# Fitting a minibinder to nuclear transport factor 2

The target, nuclear transport factor 2 from Lasiosphaeria: MKPVGIDPEALELVKYYYEAFNSDRHALDILFRDDSTMSWEGNLWAGTAAITQMLVDLPFHALANEATSCTMQQTMHGGVVASAGNEAAEVLLQYAQTMVLAKDLRGYWYIQYQVVSFVDI

The starting binder, 72 residues long: LEGLSLKELVKYAKKLGPEAEELVKLLIKEIYKIGKAKGVDVNSPEFEEFAKRRVIKLIRALEDIKEYKENQ

Structure prediction before any mutation:
């Protein structure tokens, strides 16, 4: 079942994100642009190179599990927001990822900004 | 922010912009969806506090992103 009103290409972006994250993080670079930002546990990275390198350098355990829940919604401004998270046996929600997706000047979807946070253990 | 309810946190996020409000609402929805699926008592004060802590982290990150973009 697909979310009503969500552009299929934005849905494919989120699917690609998790597949590449779990297989080859260098491939995540195509999802970011110069105006992209990422907040990871209170630290901020900006732009394709910095964000991609940060994701590549993460230990395998940081986001090794695939998201077990994902919800997406189209905004009134034509973008897409997404929230996903992974649960672990010891905690209800190990991490949460939230994304704002936008279209670039050529009409391709990208991650405009993303926040990743972990449970306070 | 620690003294605010979930509803008050959503109102606070609205001040950051419509995408921020929608992200906070979406995160809350996901947290409660996961809690219900795991069979946790989602009506407990402990669960609400857990949800609030996650929402506050998101809001603070969104404030940082907004400040960064304003200083570009």

The site is a face of the target's β-sheet and its neighboring loops, met mainly by binder helices 2 and 3. All structures and binding outcomes here are computed, not measured. Mutations are always in the binder, and each mutant is built on and compared with the best design so far.

## The rim and the helix faces

L6F+P18K+N43D changes a loop proline that touches target H77, plus positions in helix 1 and a loop that make no lasting target contact. If adopted, would it be worth keeping for binding?

No, predicted binding declines. K18 meets target M76 instead, while F6 and D43 stay off the target. Losing proline's rigidity may matter, but the mutations are not tested separately.

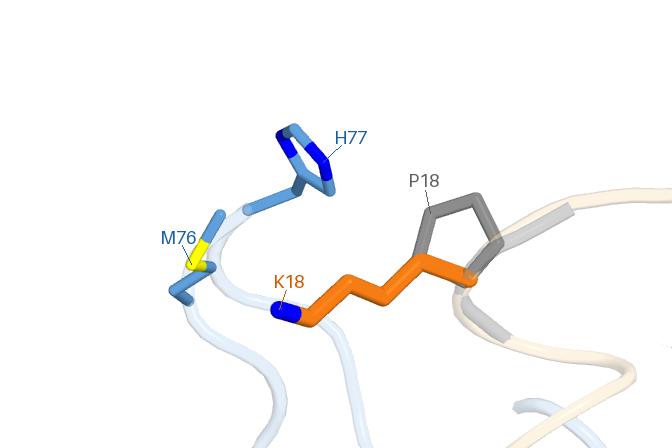
P18K beside target M76 and H77, with the old side chain gray, the new one orange and target residues blue. In every panel, a dashed line is a polar contact in that particular model; the text follows the consensus of the predictions, so the two can differ.

E19V+I65V alters E19 in helix 2, which rests on target V100, and I65 in helix 3, which rests on target Y113. True or false: predicted binding weakens.

True, and greatly. No reliable bound structure emerges. Valine is shorter than either original and suits helices poorly, which might undermine both contacts.

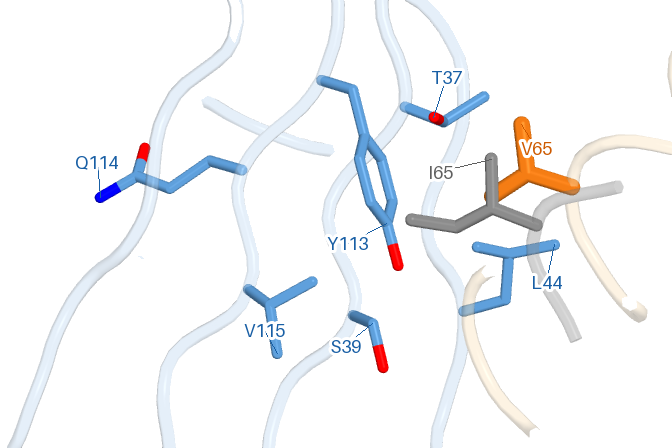
I65V with target T37, S39, L44, Y113, Q114 and V115.

E19A+E30F+F50E replaces E19 on target V100, helix 2's E30, which hydrogen-bonds to target S69 and T71, and helix 3's F50, which lies against target L92, L93 and V119. Which direction does predicted binding move?

Sharply downward, with no dependable placement on the target. Phenylalanine cannot make E30's side-chain hydrogen bonds, but any of the three mutations could be responsible.

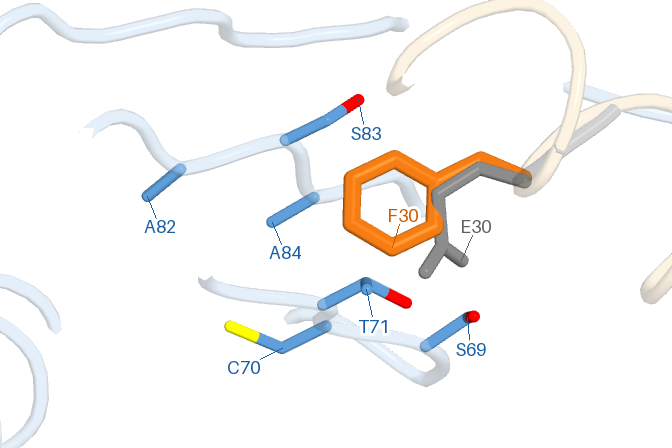
E30F, with the mutant laid onto the earlier design's pose, near target S69, T71 and S83.

## The middle of the sheet

L58H replaces a helix 3 leucine that sits against target T98 and V115. Would it be worth adopting?

Yes, predicted binding improves, and this mutant becomes the best design so far. H58 keeps those contacts and adds hydrogen bonds to target T98 and S117. Histidine probably suits this spot because it fills space while pairing with hydroxyls that leucine cannot satisfy. Elsewhere, binder I34 gains contact with target Q94, V119 and I121, while binder E30 loses its bonds to target T71.

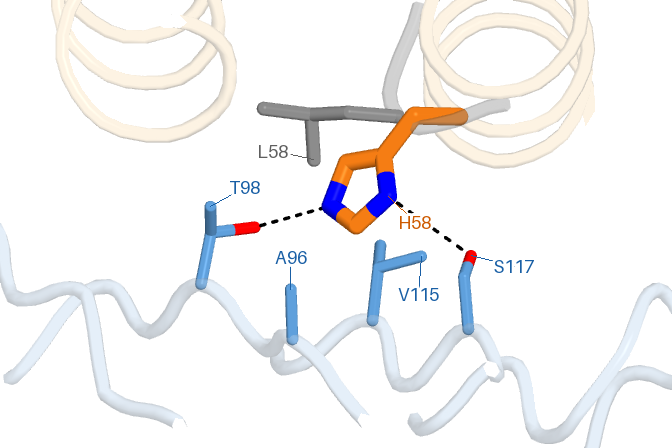
L58H with target A96, T98, V115 and S117.

L27Y+K29E+I65N changes helix 2's L27, which grazes target A96 and T98, and K29, which has no stable contact, along with I65 on target T37 and Y113. True or false: the mutant is predicted to bind less well than the L58H design.

True. Y27 reaches target A96 and S117, and N65 hydrogen-bonds to target T37 while still touching Y113. However, binder K57 loses its salt bridge to target E41, and binder L62 leaves target V115. The new contacts may come at the expense of the overall fit.

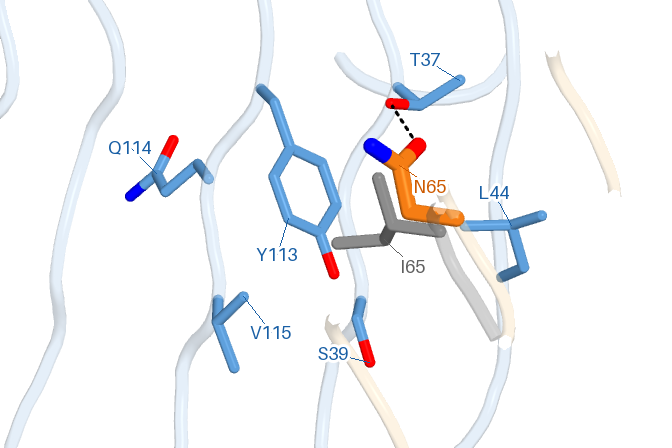
I65N with target T37, S39, L44, Y113, Q114 and V115.

## Around target V100 and Y113

E19F replaces a glutamate that now both touches target V100 and hydrogen-bonds to target Y113. Which way does predicted binding go?

Downward. F19 spreads across target T75, H77, G79, V81 and V100 but cannot make the hydrogen bond. That polar link seems to be worth more than the wider contact.

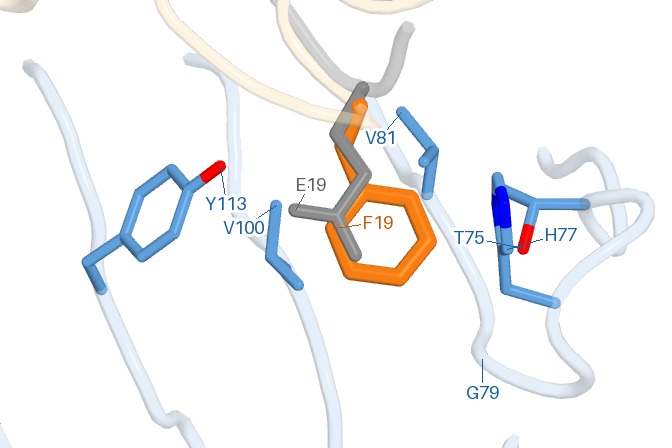
E19F with target T75, H77, G79, V81, V100 and Y113.

E19D+Y68Q shortens the same glutamate and replaces helix 3's Y68, which covers target T37, L44 and A46. Is this pair worth keeping?

No, predicted binding drops steeply. D19 touches target T75 and V100 but no longer bonds to Y113, and Q68 finds no lasting contact. Both losses plausibly contribute.

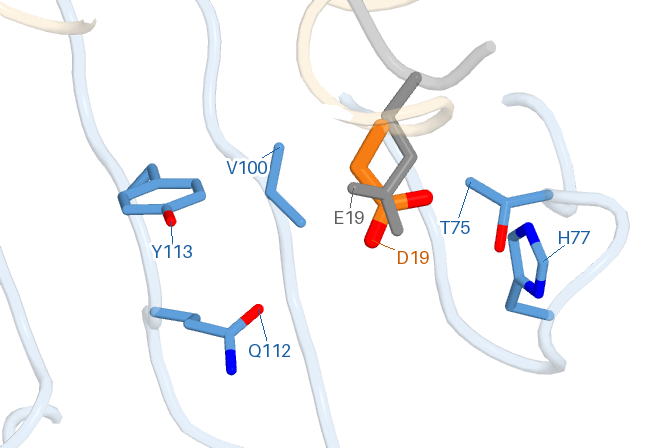
E19D with target T75, H77, V100, Q112 and Y113.

## The loop edges

E19P+I34F+D64E changes E19 at target V100 and Y113, helix 2's I34 on target Q94, V119 and I121, and helix 3's D64, which brushes target G42 and L44. True or false: modelled binding falls below that of the best design so far.

True, far below, and no trustworthy complex is predicted. Proline may distort the start of helix 2, or phenylalanine may crowd its neighbors, but this mutant cannot tell us which.

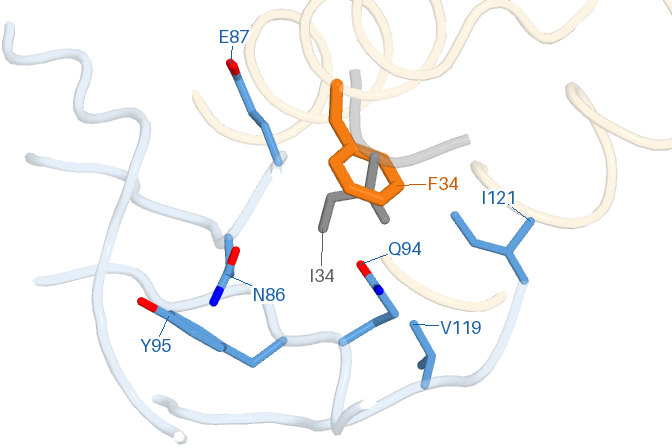
I34F with target N86, E87, Q94, Y95, V119 and I121.

E30N replaces a glutamate that hydrogen-bonds to target S69 and the G85 backbone, touches A84 and G85, and sits near the like charge of target E87. Which direction does predicted binding take?

Downward. N30 bonds to target S69 and T71 and touches S83, but leaves A84 and G85, while binder I34 loses target Q94, V119 and I121. Removing the charge is not enough, perhaps because the shorter side chain shifts the helix.

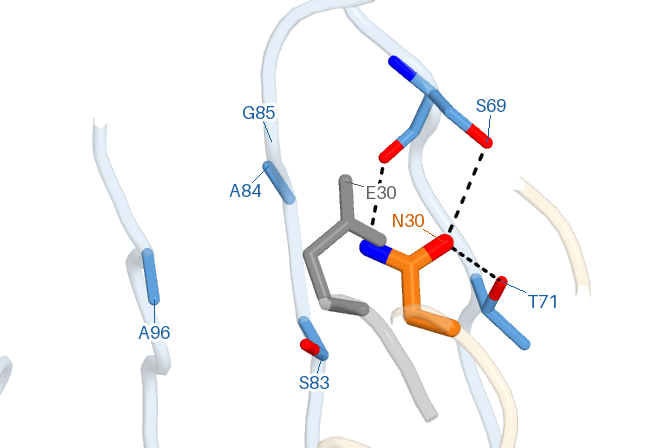
E30N with target S69, T71, S83, A84, G85 and A96.

E30Q+A61G+D64Q changes that same glutamate, helix 3's A61 on target V115, and D64 at the fringe of target G42 and L44. If adopted, would it help?

Yes, predicted binding improves, making this the best design so far. Q30 keeps target S69, A84 and G85 and now hydrogen-bonds to E87. Q64 bonds to target S39 and the G42 backbone, while G61 makes only faint contact. Glutamine at 30 plausibly removes repulsion without sacrificing reach, though the credit belongs to the set.

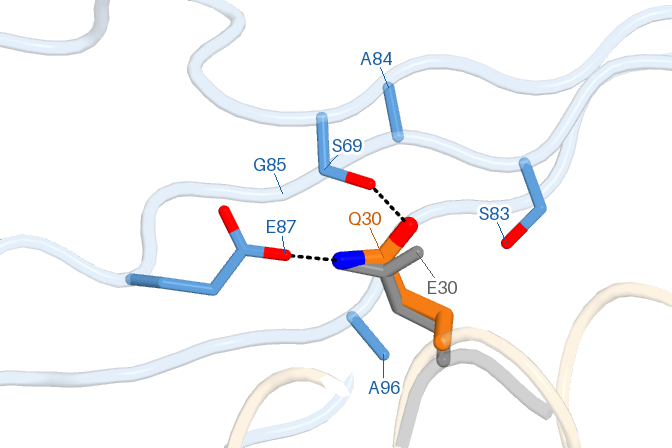
E30Q with target S69, S83, A84, G85, E87 and A96.

## The target's last strand and tail

F50A+K57L+L62R alters three helix 3 residues. F50 touches target V119, D120 and I121, K57 touches target S117 and forms a salt bridge with E41, and L62 touches target Y113 and V115. True or false: binding is expected to weaken.

True, severely, and the binder can no longer be placed with confidence. Likely costs are losing the salt bridge and putting a charge against a largely nonpolar patch.

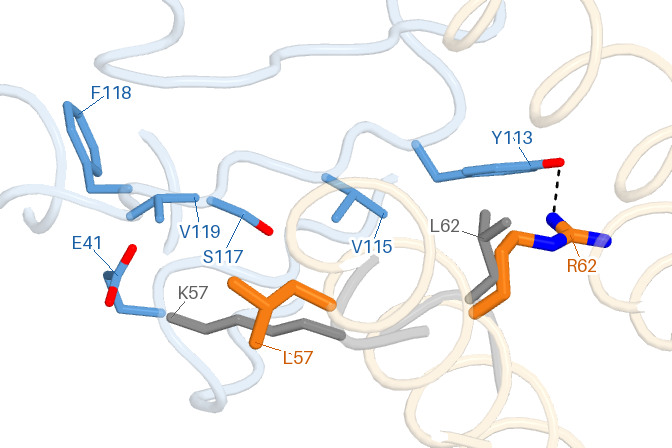
L62R and K57L with target E41, Y113, V115, S117, F118 and V119.

L27S+F50K replaces L27, now resting on target T98, and F50 on target V119, D120 and I121. Which way does predicted binding move?

Upward, so this mutant becomes the best design so far. S27 only skims target T98, and K50 only skims I121. Meanwhile, binder Q30 gains target A96, binder F47 gains target I121, and binder K57 bonds to the target F118 backbone. The new residues' own contacts do not explain the gain, though the helices may be settling more favorably.

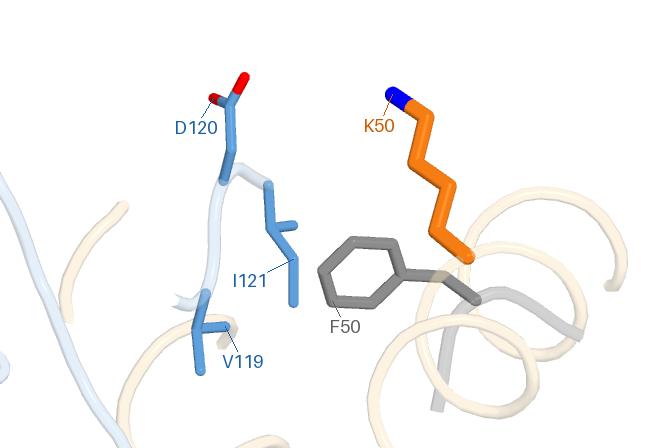
F50K with target V119, D120 and I121.

## Around target V81 and L44

L23M+I34M changes helix 2's L23, nestled among target V81, T98, V100 and Y113, and I34, on target E87, Q94 and V119. Would it be worth adopting?

No, predicted binding declines greatly. M23 keeps its partners and adds target M99, while M34 loses target E87, and binder I31 and A37 lose contacts too. Flexible methionines may hold the helix less firmly than the branched originals.

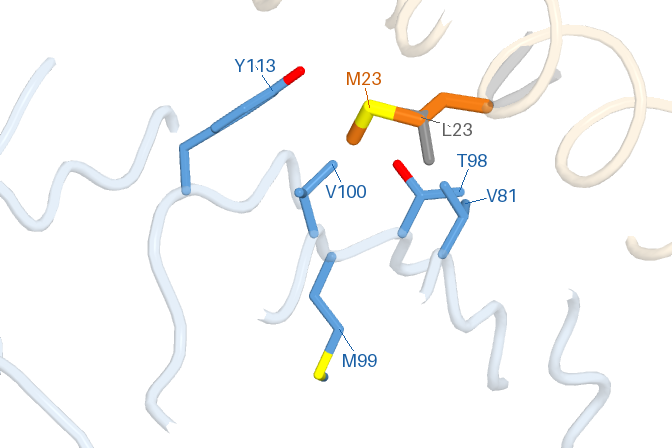
L23M with target V81, T98, M99, V100 and Y113.

K33Q+Y68M changes helix 2's K33, lightly touching target S69, T71 and E87, and Y68, on target T37, L44 and A46. True or false: the mutant binds less well in the prediction.

True, much less well. M68 keeps the same partners and Q33 stays marginal, but binder Q30 trades its bonds to target S69 and E87 for S83 and the A84 backbone. That shift or the missing aromatic ring could matter, but the contacts offer no clear explanation.

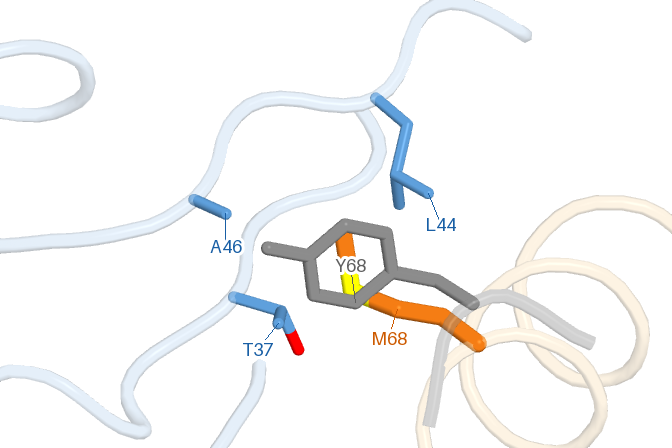
Y68M with target T37, L44 and A46.

L23V+K38R+Q64M changes L23 in its cluster, helix 2's K38 on target I121, and Q64, bonded to target S39 and the G42 backbone. Where does predicted binding go?

Far downward. V23 no longer reaches target V100 or Y113, and binder E19 loses its bond to Y113. M64 touches target G42, N43 and L44 without hydrogen bonds. R38 meets target E87 and bonds to Q94, apparently too little to compensate.

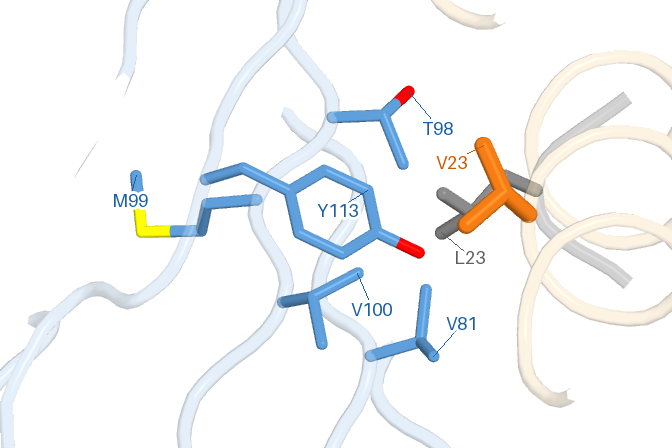
L23V with target V81, T98, M99, V100 and Y113.

L23F enlarges the leucine that touches target V81, T98, V100 and Y113. Is it worth keeping?

No, predicted binding falls sharply. F23 gains target V115 but loses V81, as does binder E19, and binder Q30 loses its bond to target E87. Together with the methionine and valine mutants, this suggests that leucine's shape matters more than hydrophobicity alone.

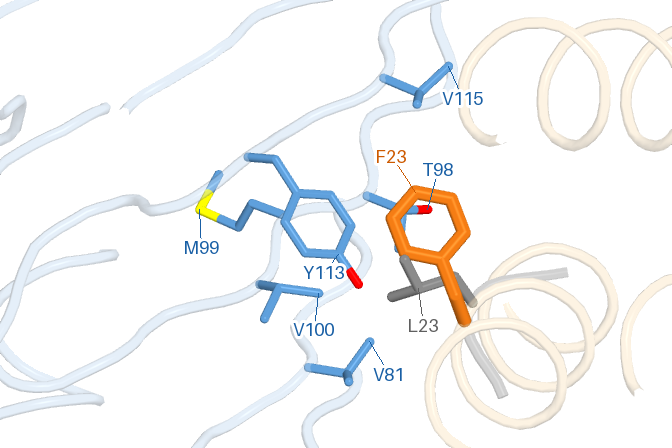
L23F with target V81, T98, M99, V100, Y113 and V115.

## What this target wants

The best design overall carries L27S+E30Q+F50K+L58H+A61G+D64Q. It has a confidently modelled interface and is predicted to bind far better than the starting binder.

Its sequence: LEGLSLKELVKYAKKLGPEAEELVKLSIKQIYKIGKAKGVDVNSPEFEEKAKRRVIKHIRGLEQIKEYKENQ

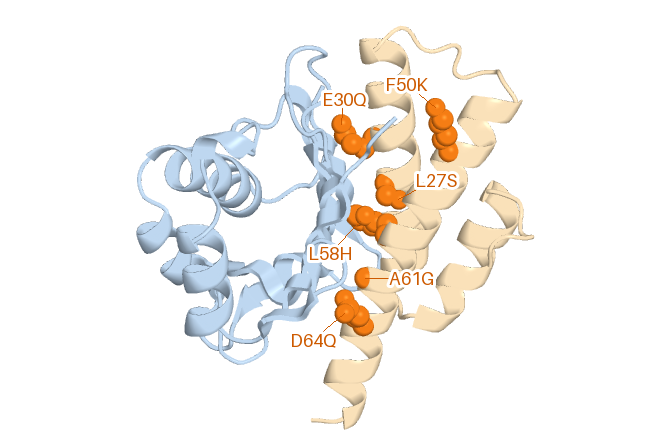
The final complex, with the target pale blue, the binder pale orange and side chains that differ from the start as orange spheres.

The predictions favor close-fitting nonpolar contacts interspersed with well-placed hydrogen bonds. Single mutations give the clearest support for histidine at binder position 58, pairing with target T98 and S117, leucine at 23, fitting among target V81, T98, V100 and Y113, and glutamate at 19, reaching target Y113.

Combined mutations give less direct support for a long, neutral, polar residue at binder position 30, beside target S69 and E87, and another at 64, beside target S39 and G42. They also favor keeping binder K57 opposite target E41, Y68 over target T37, L44 and A46, and the branched nonpolar I34, L62 and I65. Positions 27 and 50 can do without large hydrophobic side chains.

The predictions argue against resizing L23, shortening the side chain at 30, or giving up the hydrogen bond at 19 for a broader nonpolar contact.